Seminar notes: a designed minibinder on a bacterial domain, one mutant at a time

Good afternoon. Our target is a Fibrobacter succinogenes major paralogous domain-containing protein from Prosthecochloris, and the sequence shown may be one domain of it.

Target sequence: MDTVTIGNQVWMAANLNVTCFRNGEPITEICDPNQWRHHASPGCCTFPGQNTAECGCLYNWYAINDPRGLAPEGWRIPTEEDWQELVDHLGGHDTAGGPLKQNNRDHWKSPNAGATNHSGFTALPAGMRTLYGDYMYQQTHSYYWTASQLNQKLACVFSLNYFGPGIQKTGFPLGTGASIRCLKA

The binder is a 68-residue minibinder, and this starting design is our first incumbent.

Starting binder sequence: MKKEIIIEIKKETYKNFEGKEIEAYVISFKLFEDGKLKYPLELKVFLRDNEEVKEKLKDIFEIAKSKL

Predicted structure:
Amino acid sequence: MDTVTIGNQVWMAANLNVTCFRNGEPITEICDPNQWRHHASPGCCTFPGQNTAECGCLYNWYAINDPRGLAPEGWRIPTEEDWQELVDHLGGHDTAGGPLKQNNRDHWKSPNAGATNHSGFTALPAGMRTLYGDYMYQQTHSYYWTASQLNQKLACVFSLNYFGPGIQKTGFPLGTGASIRCLKA
Amino acid sequence: MKKEIIIEIKKETYKNFEGKEIEAYVISFKLFEDGKLKYPLELKVFLRDNEEVKEKLKDIFEIAKSKL
């Protein structure tokens, strides 16, 4: 597993692409949008046309909260606080997206503003899957789940985009599909 | 010490993978303390009816209140 050290943190160098929980049980892959919308249990999917070796899978938040363990042995799903520490280390919300984003033109829509990848994090614009099962924002946005809920219906997400050098904190419904980047435990 | 909350609501139209246009409300709030940004949250929701809009706005207001 390739890793990158940023400040005091060791991150996986790629988005999570596991299809089984740590105990070996498969994560349900949900292709049908109607099943995605109504599914309040762990699920994953692949953004159509994306290379999962590069971009990883999309997971709903129920997979993160599952006691079978989503993160590989020795790794964990970062909290909101873990992401905030990373952001603060890289210069704060207005600029931290630059050192986080991949800085070539193979994936990000132009201008990929401010991108340097100086941290080595190599964020890719894998997009997301809405609660209704629609796939959105490929090539334009990264969305990373945290292990932190904002309330009973929403969990915290950090996002990057092609048009600015910042990183934003947002909230998604728990059934939304987003990327996961693991942090060493 | 001054605490300020700015809440913005804007409507955006997106195309999904199949080319269908989807309307969404983007709701954000920013908390400032003494002019310094503390908690930037942007809730991006893909809403199809008024009841979902009301519920998500309620969620944002509750989150914002909890941060004051």

Nothing here comes from the bench: the structures are computed, and each effect is called from how a structure prediction model rates the interface.

The site on the target combines two strand segments, Met128 to Met136 and Gln168 to Phe172, with loops around Phe47 and Asn151 and two helix residues, Arg37 and Glu80. It is greasy in places and charged in others. The binder lays strands against it, with its first helix near Tyr132 and the Asn151 loop. Each mutant is built on the incumbent of the moment.

The first mutant has phenylalanine in place of Asn16 and asparagine in place of Tyr39. This double substitution is predicted to reduce affinity for the target, so the incumbent stays. In the incumbent, Asn16 hydrogen-bonds to target Asp134, while Tyr39 hydrogen-bonds to Glu80 and packs on Lys169. The mutant's placement is too uncertain to read new contacts. Phenylalanine's side chain cannot hydrogen-bond, which may matter beside Asp134, but the two mutations are not separated.

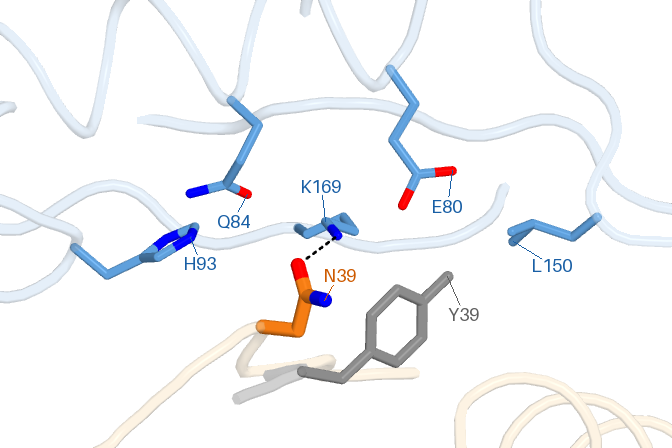
Asparagine in place of Tyr39 (orange, old side chain gray), with target residues Glu80, His93 and Lys169 among those in blue. These views use one predicted model apiece and draw its polar contacts as dashes; only those that persist from model to model count as bonds in the text.

Next, arginine replaces both Tyr14 and Phe17. This mutant is predicted to associate with the target about as readily as the incumbent, which is kept. Arg14 still lies against target Met136 and Tyr137 but loses a hydrogen bond to Tyr137. Arg17 keeps Phe47, Pro48 and the backbone pairing with Tyr135. Arginine's long carbon chain probably lets it cover the same surface.

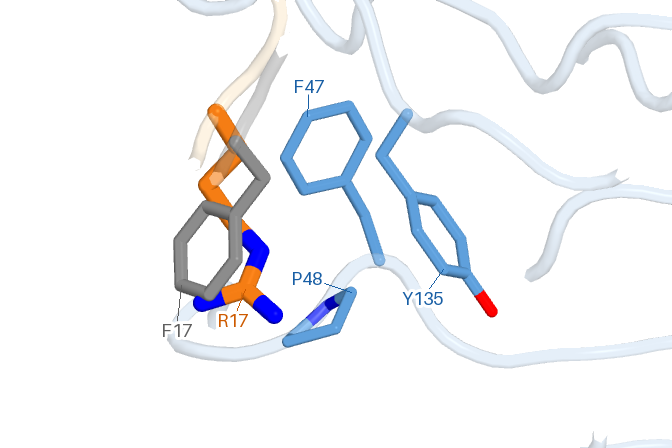
Arginine in place of Phe17, near target residues Phe47, Pro48 and Tyr135.

Now glutamate in place of Tyr14, with valine in place of Ile63. Binding is what we examine, and the predicted result is a gain over the incumbent, so this mutant takes its place. Glu14 touches only Tyr137, where the tyrosine also reached Met136. On the helix, Val63 keeps Leu150 and adds Asn151. The smaller valine may settle better in that loop, but the contacts don't say which mutation helps.

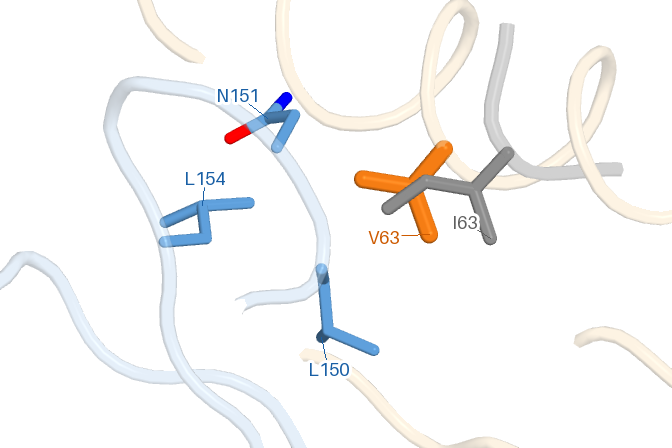
Valine in place of Ile63, with target residues Leu150, Asn151 and Leu154.

The next mutant carries glutamate in place of Tyr39 and asparagine in place of Asp59. The log would read: predicted looser than the incumbent, which remains. Tyr39 had bonded to Glu80 and packed on it and on Lys169; Glu39 keeps only a salt bridge with Lys169. Asn59 still meets Asn151 and Lys153 but gives up its salt bridge with Lys153. A plausible cost is a negative side chain placed near Glu80, though the pair leaves this open.

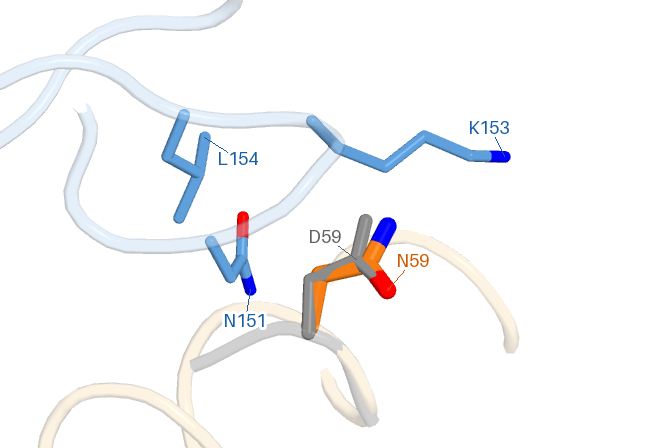
Asparagine in place of Asp59, with target residues Asn151, Lys153 and Leu154.

Glutamine now replaces Leu41, and proline replaces Glu62. The verdict is a binder predicted to be impaired, and the incumbent holds. Leu41 had covered target Leu150, Lys169 and Thr170; Gln41 retains only Lys169. Glu62 had merely grazed Asn151, and Pro62 makes no lasting contact. Losing a nonpolar side chain beside Leu150 is a likely part of the problem, but proline in a helix can also disturb the fold.

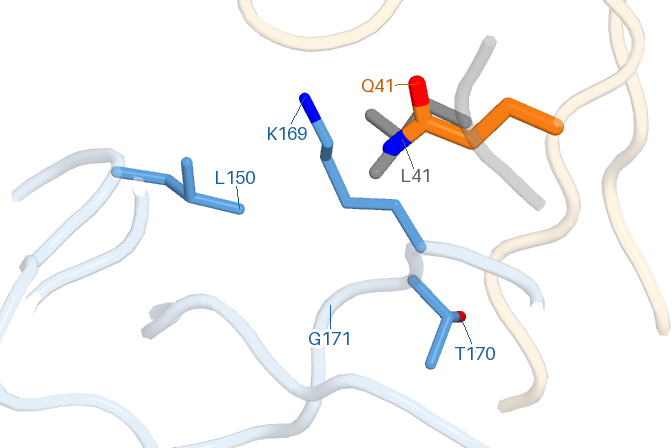
Glutamine in place of Leu41, near target residues Leu150, Lys169, Thr170 and Gly171.

Here tyrosine returns in place of Glu14, together with aspartate in place of Lys44. The affinity is estimated to be far lower than the incumbent's, and nothing is carried forward. Glu14 had packed on Tyr137 and Lys44 had hydrogen-bonded to it; the mutant has no trustworthy placement. Since the starting design tolerated Tyr14, suspicion leans towards the reversed charge at position 44, without proof.

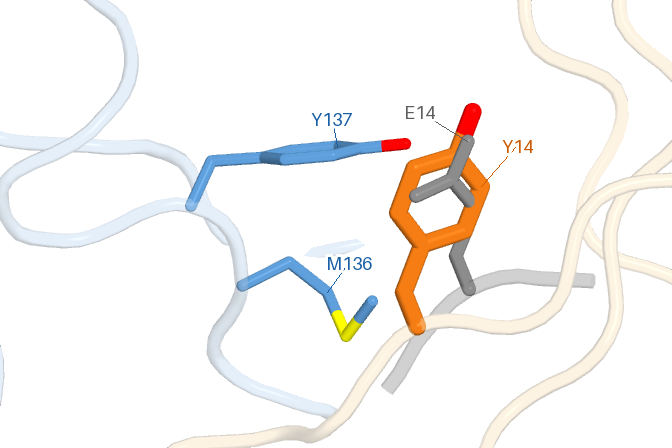
Tyrosine in place of Glu14, facing target residues Met136 and Tyr137.

Next come tyrosine in place of Phe17 and asparagine in place of Glu42. This pair is predicted to be neutral with respect to affinity, and the incumbent stays. Tyr17 keeps Phe47, Pro48 and Tyr135, and Asn42 keeps its backbone hydrogen bonds to Lys169 and Thr170. Backbone bonds need no particular side chain, which may be why so little changes.

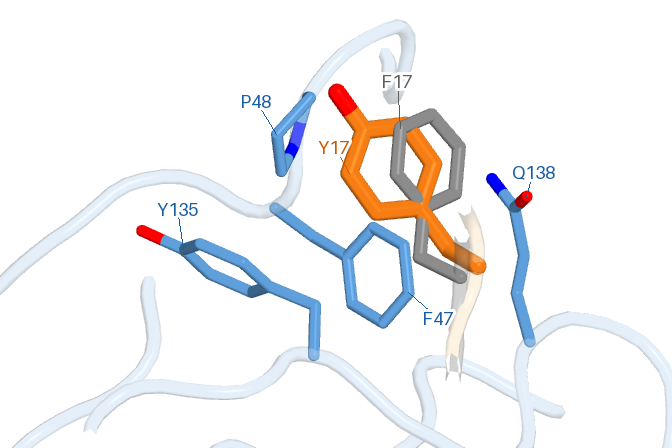
Tyrosine in place of Phe17, with target residues Phe47, Pro48, Tyr135 and Gln138.

This mutant has three mutations: tryptophan in place of Asn16, leucine in place of Lys44 and glutamine in place of Asp59. It is predicted to associate far less readily than the incumbent, which is retained. Asn16 had bonded to Asp134, Lys44 to Tyr137, and Asp59 had a salt bridge with Lys153. Confidence in the pose is lost. Bulky, largely nonpolar tryptophan probably suits the spot beside charged Asp134 poorly, but three mutations share the blame.

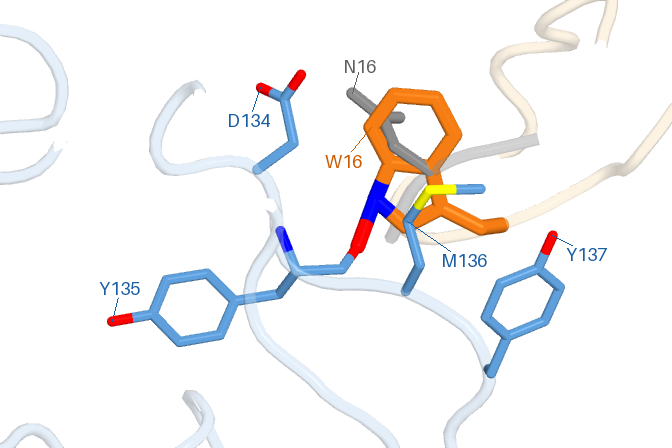
Tryptophan in place of Asn16, near target residues Asp134, Tyr135, Met136 and Tyr137.

Lysine now replaces Phe46, and methionine replaces Glu52. Examined for binding, the mutant shows a large predicted loss, so the incumbent is unchanged. Phe46 had packed on Met128, Thr130 and Tyr137, while Glu52 paired with Arg37 and hydrogen-bonded to Tyr132. No reliable interface remains to inspect. A likely reason is that lysine brings charge into a greasy patch, with methionine's loss of charge a second candidate.

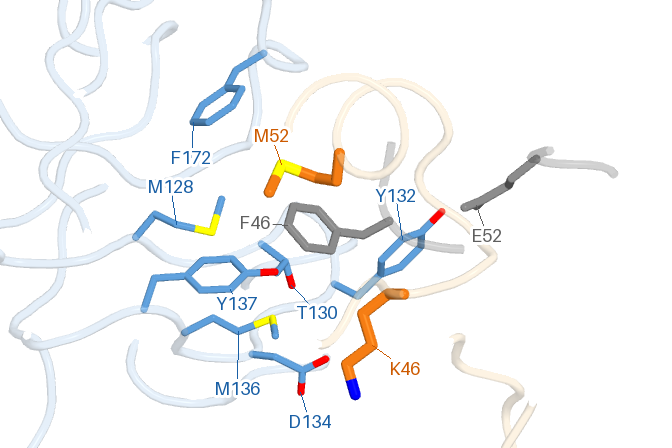
Lysine in place of Phe46 and methionine in place of Glu52, with target residues Arg37-side neighbors Tyr132 and Asp134, and Met128 and Tyr137, among those drawn.

On the third strand, glutamine replaces Glu42 and valine replaces Leu43. The log entry: predicted tighter than the incumbent, and this becomes the new one. Gln42 packs on Gln168 and makes backbone hydrogen bonds with Lys169 and Gly171. Val43 keeps Gly171 but drops Thr170. The added contact from neutral glutamine may contribute, though the smaller valine may too.

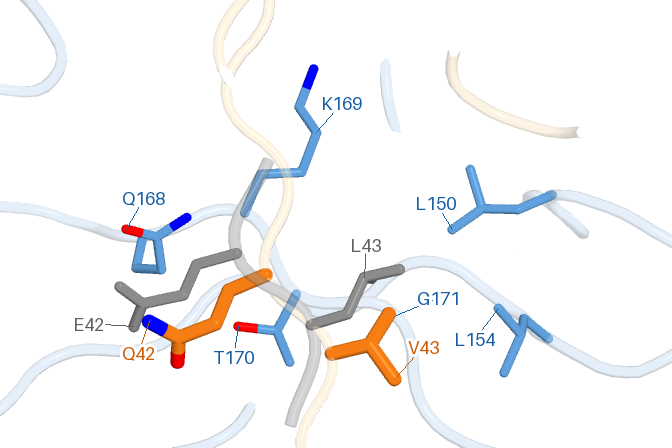
Glutamine in place of Glu42 and valine in place of Leu43, along target residues Gln168 to Gly171.

Another triple: threonine in place of Glu8, tyrosine in place of Phe17 and proline in place of Lys44. The verdict is a binder predicted to be improved, and it is carried forward. Position 8 makes no steady contact either way, and Tyr17 repeats phenylalanine's contacts. Pro44 trades hydrogen bonds to Tyr137 and Tyr143 for packing on Thr170 and Phe172. Nonpolar contact with Phe172 is a possible reason, held loosely because leucine at 44 appeared in a failed combination.

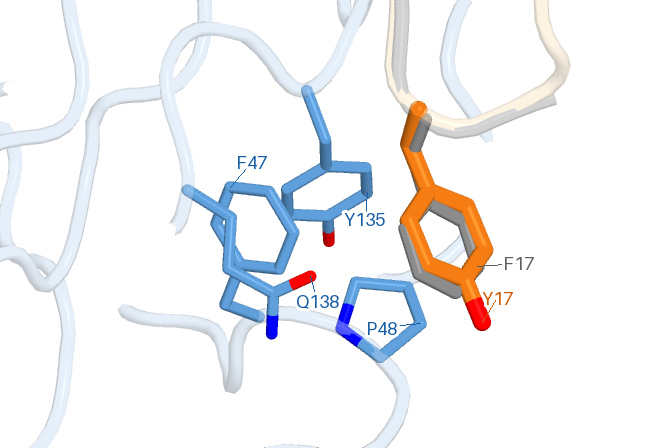
Tyrosine in place of Phe17 in this later background, with target residues Phe47, Pro48, Tyr135 and Gln138.

Now the helix: glutamine in place of Glu55, alanine in place of Glu62 and isoleucine in place of Val63. The estimated affinity is lower than the incumbent's, so the incumbent stays. Glu55 had a salt bridge with Lys153, and Gln55 hardly reaches it. Ala62 loses a marginal touch on Asn151, and Ile63 keeps Leu150 but not Asn151. The lost charge pairing is a reasonable suspect, not an isolated one.

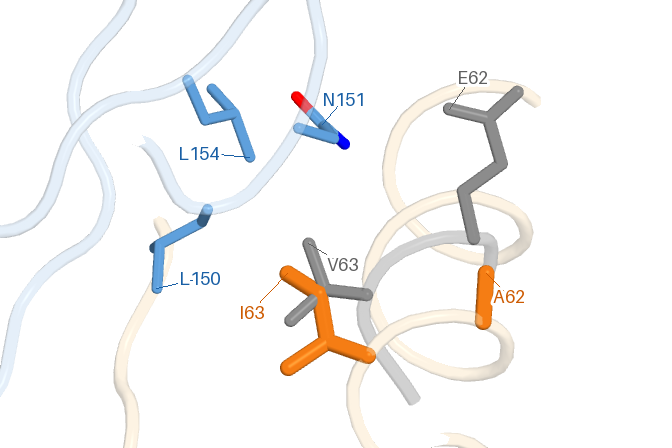
Isoleucine in place of Val63 and alanine in place of Glu62, near target residues Leu150, Asn151 and Leu154.

Back on the strand, asparagine replaces Gln42 and leucine replaces Val43. This double substitution is predicted to reduce affinity greatly, and the incumbent remains. Asn42 loses Gln168 and the backbone bonds with Lys169 and Gly171, keeping just one, to Thr170. Leu43 still packs on Gly171. Asparagine's shorter side chain may fail to reach Gln168, but the bulkier leucine could equally be shifting the strand.

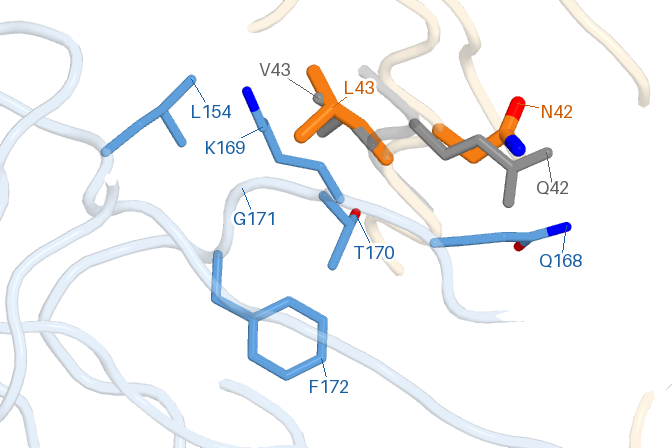
Asparagine in place of Gln42 and leucine in place of Val43, with target residues Gln168, Lys169, Gly171 and Phe172 among those drawn.

The next mutant has isoleucine in place of Tyr17, glutamine in place of Arg48 and valine in place of Asp59. It is predicted to associate less readily than the incumbent, which is kept. Ile17 preserves the tyrosine's contacts. Gln48 swaps a salt bridge with Asp134 for a hydrogen bond, and Val59 drops the salt bridge with Lys153. Losing two charge pairings probably costs something, but the share of each mutation is unknown.

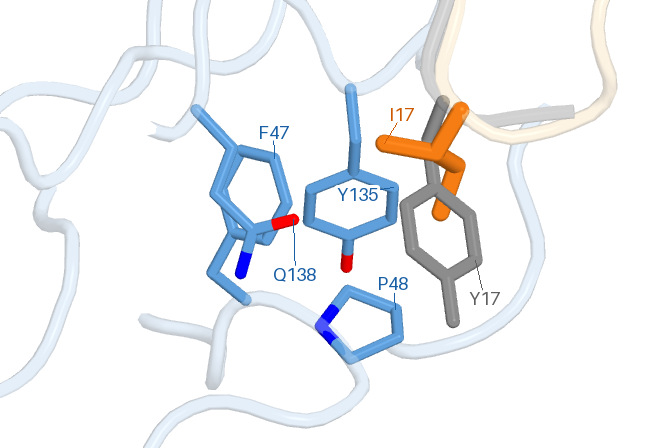
Isoleucine in place of Tyr17, near target residues Phe47, Pro48, Tyr135 and Gln138.

Asparagine comes back in place of Tyr39, this time with serine in place of Glu62. For binding, the predicted result is a large loss relative to the incumbent, which survives. Tyr39's hydrogen bond to Glu80 and its packing there disappear, and Asn39 just brushes Lys169. Ser62 grazes Asn151 much as glutamate did. The small asparagine probably cannot replace the tyrosine's broad ring, making position 39 the stronger suspect.

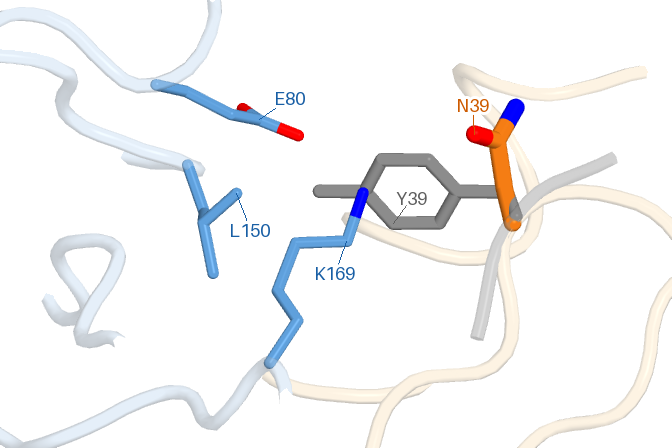
Asparagine in place of Tyr39, with target residues Glu80, Leu150 and Lys169.

Glycine now replaces Lys56, and asparagine replaces Asp59. The log says predicted tighter than the incumbent, so this mutant takes over. Asn59 gives up the salt bridge with Lys153 but still packs on it and on Leu154, and hydrogen-bonds to Asn151. Gly56 loses a faint touch on Pro173. These contacts don't explain the gain.

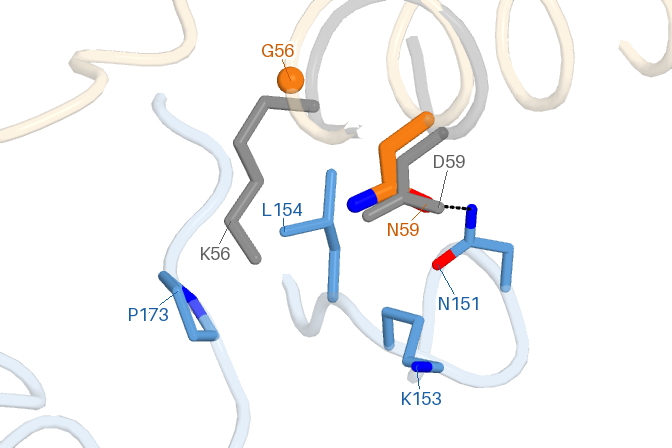
Asparagine in place of Asp59 and glycine in place of Lys56, with target residues Asn151, Lys153, Leu154 and Pro173.

Then alanine in place of Leu47 and aspartate in place of Glu52. The verdict is again a binder predicted to be improved, and it becomes the incumbent. Asp52 keeps the hydrogen bond to Tyr132 but not the packing, while position 47 touches nothing steadily before or after. Once more, the contacts offer no clear reason.

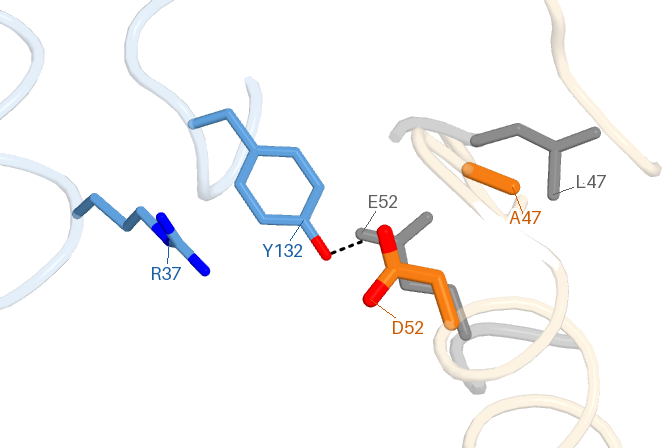
Aspartate in place of Glu52 and alanine in place of Leu47, with target residues Arg37 and Tyr132.

Finally, methionine replaces Leu41 and phenylalanine replaces Glu62. The estimated affinity is far below the incumbent's, so the incumbent stands. Met41 retains Leu150, Lys169 and Thr170. Phe62, however, loses glutamate's hydrogen bond to Asn151, and a nonpolar ring cannot replace it. That may be part of the answer, though it hardly accounts for so large a drop.

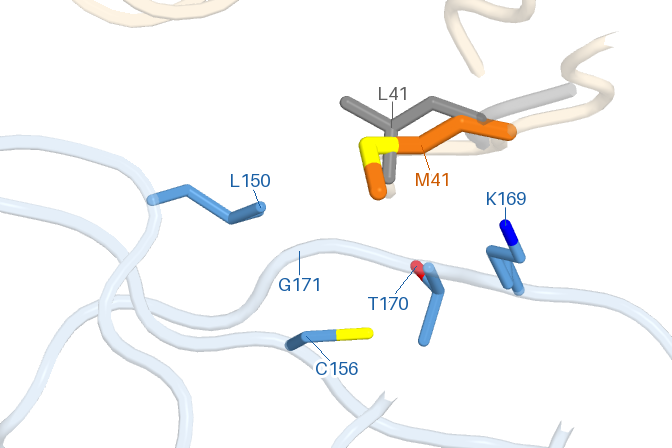
Methionine in place of Leu41, with target residues Leu150, Cys156, Lys169, Thr170 and Gly171.

So the best design overall is the mutant with Ala47 and Asp52, carrying all the mutations accepted before it. It is predicted to bind far better than the starting design.

Final binder sequence: MKKEIIITIKKETEKNYEGKEIEAYVISFKLFEDGKLKYPLQVPVFARDNEDVKEGLKNIFEVAKSKL

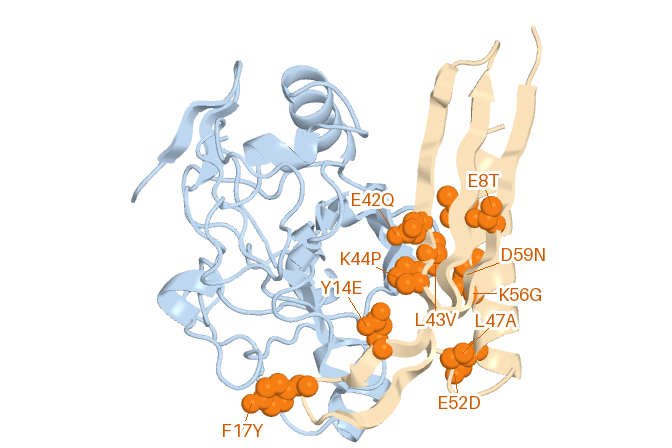
The whole final complex, target pale blue and binder pale orange, with side chains that differ from the start shown as orange spheres.

What does this target want from a binder? The predictions favor a nonpolar, aromatic Phe46 over Met128, Thr130 and Tyr137, and Tyr39 where it can meet both Glu80 and Lys169; every mutant that replaces Tyr39 does worse. They favor Leu41 beside Leu150, and small, polar Asn16 facing Asp134, where both large aromatics tried belong to losing combinations.

Along the Gln168 to Phe172 strand, Gln42, Val43 and Pro44 do well together, but their separate contributions are unresolved. Position 17 is forgiving: it needs to cover Phe47 and Pro48, and phenylalanine, tyrosine and arginine all manage that. Position 14 accepts glutamate against Tyr137.

On the helix, the predictions favor acidic residues at 52, 55 and 62, facing Tyr132, Lys153 and Asn151, with Val63 against Leu150. Asn59 works in the final background, though it also appeared in a losing pair.

What to avoid, then, is charge in the greasy patch under Phe46, large aromatics beside Asp134, and trimming Tyr39. Most of these mutations came in company, so treat each lesson as a lead to test singly.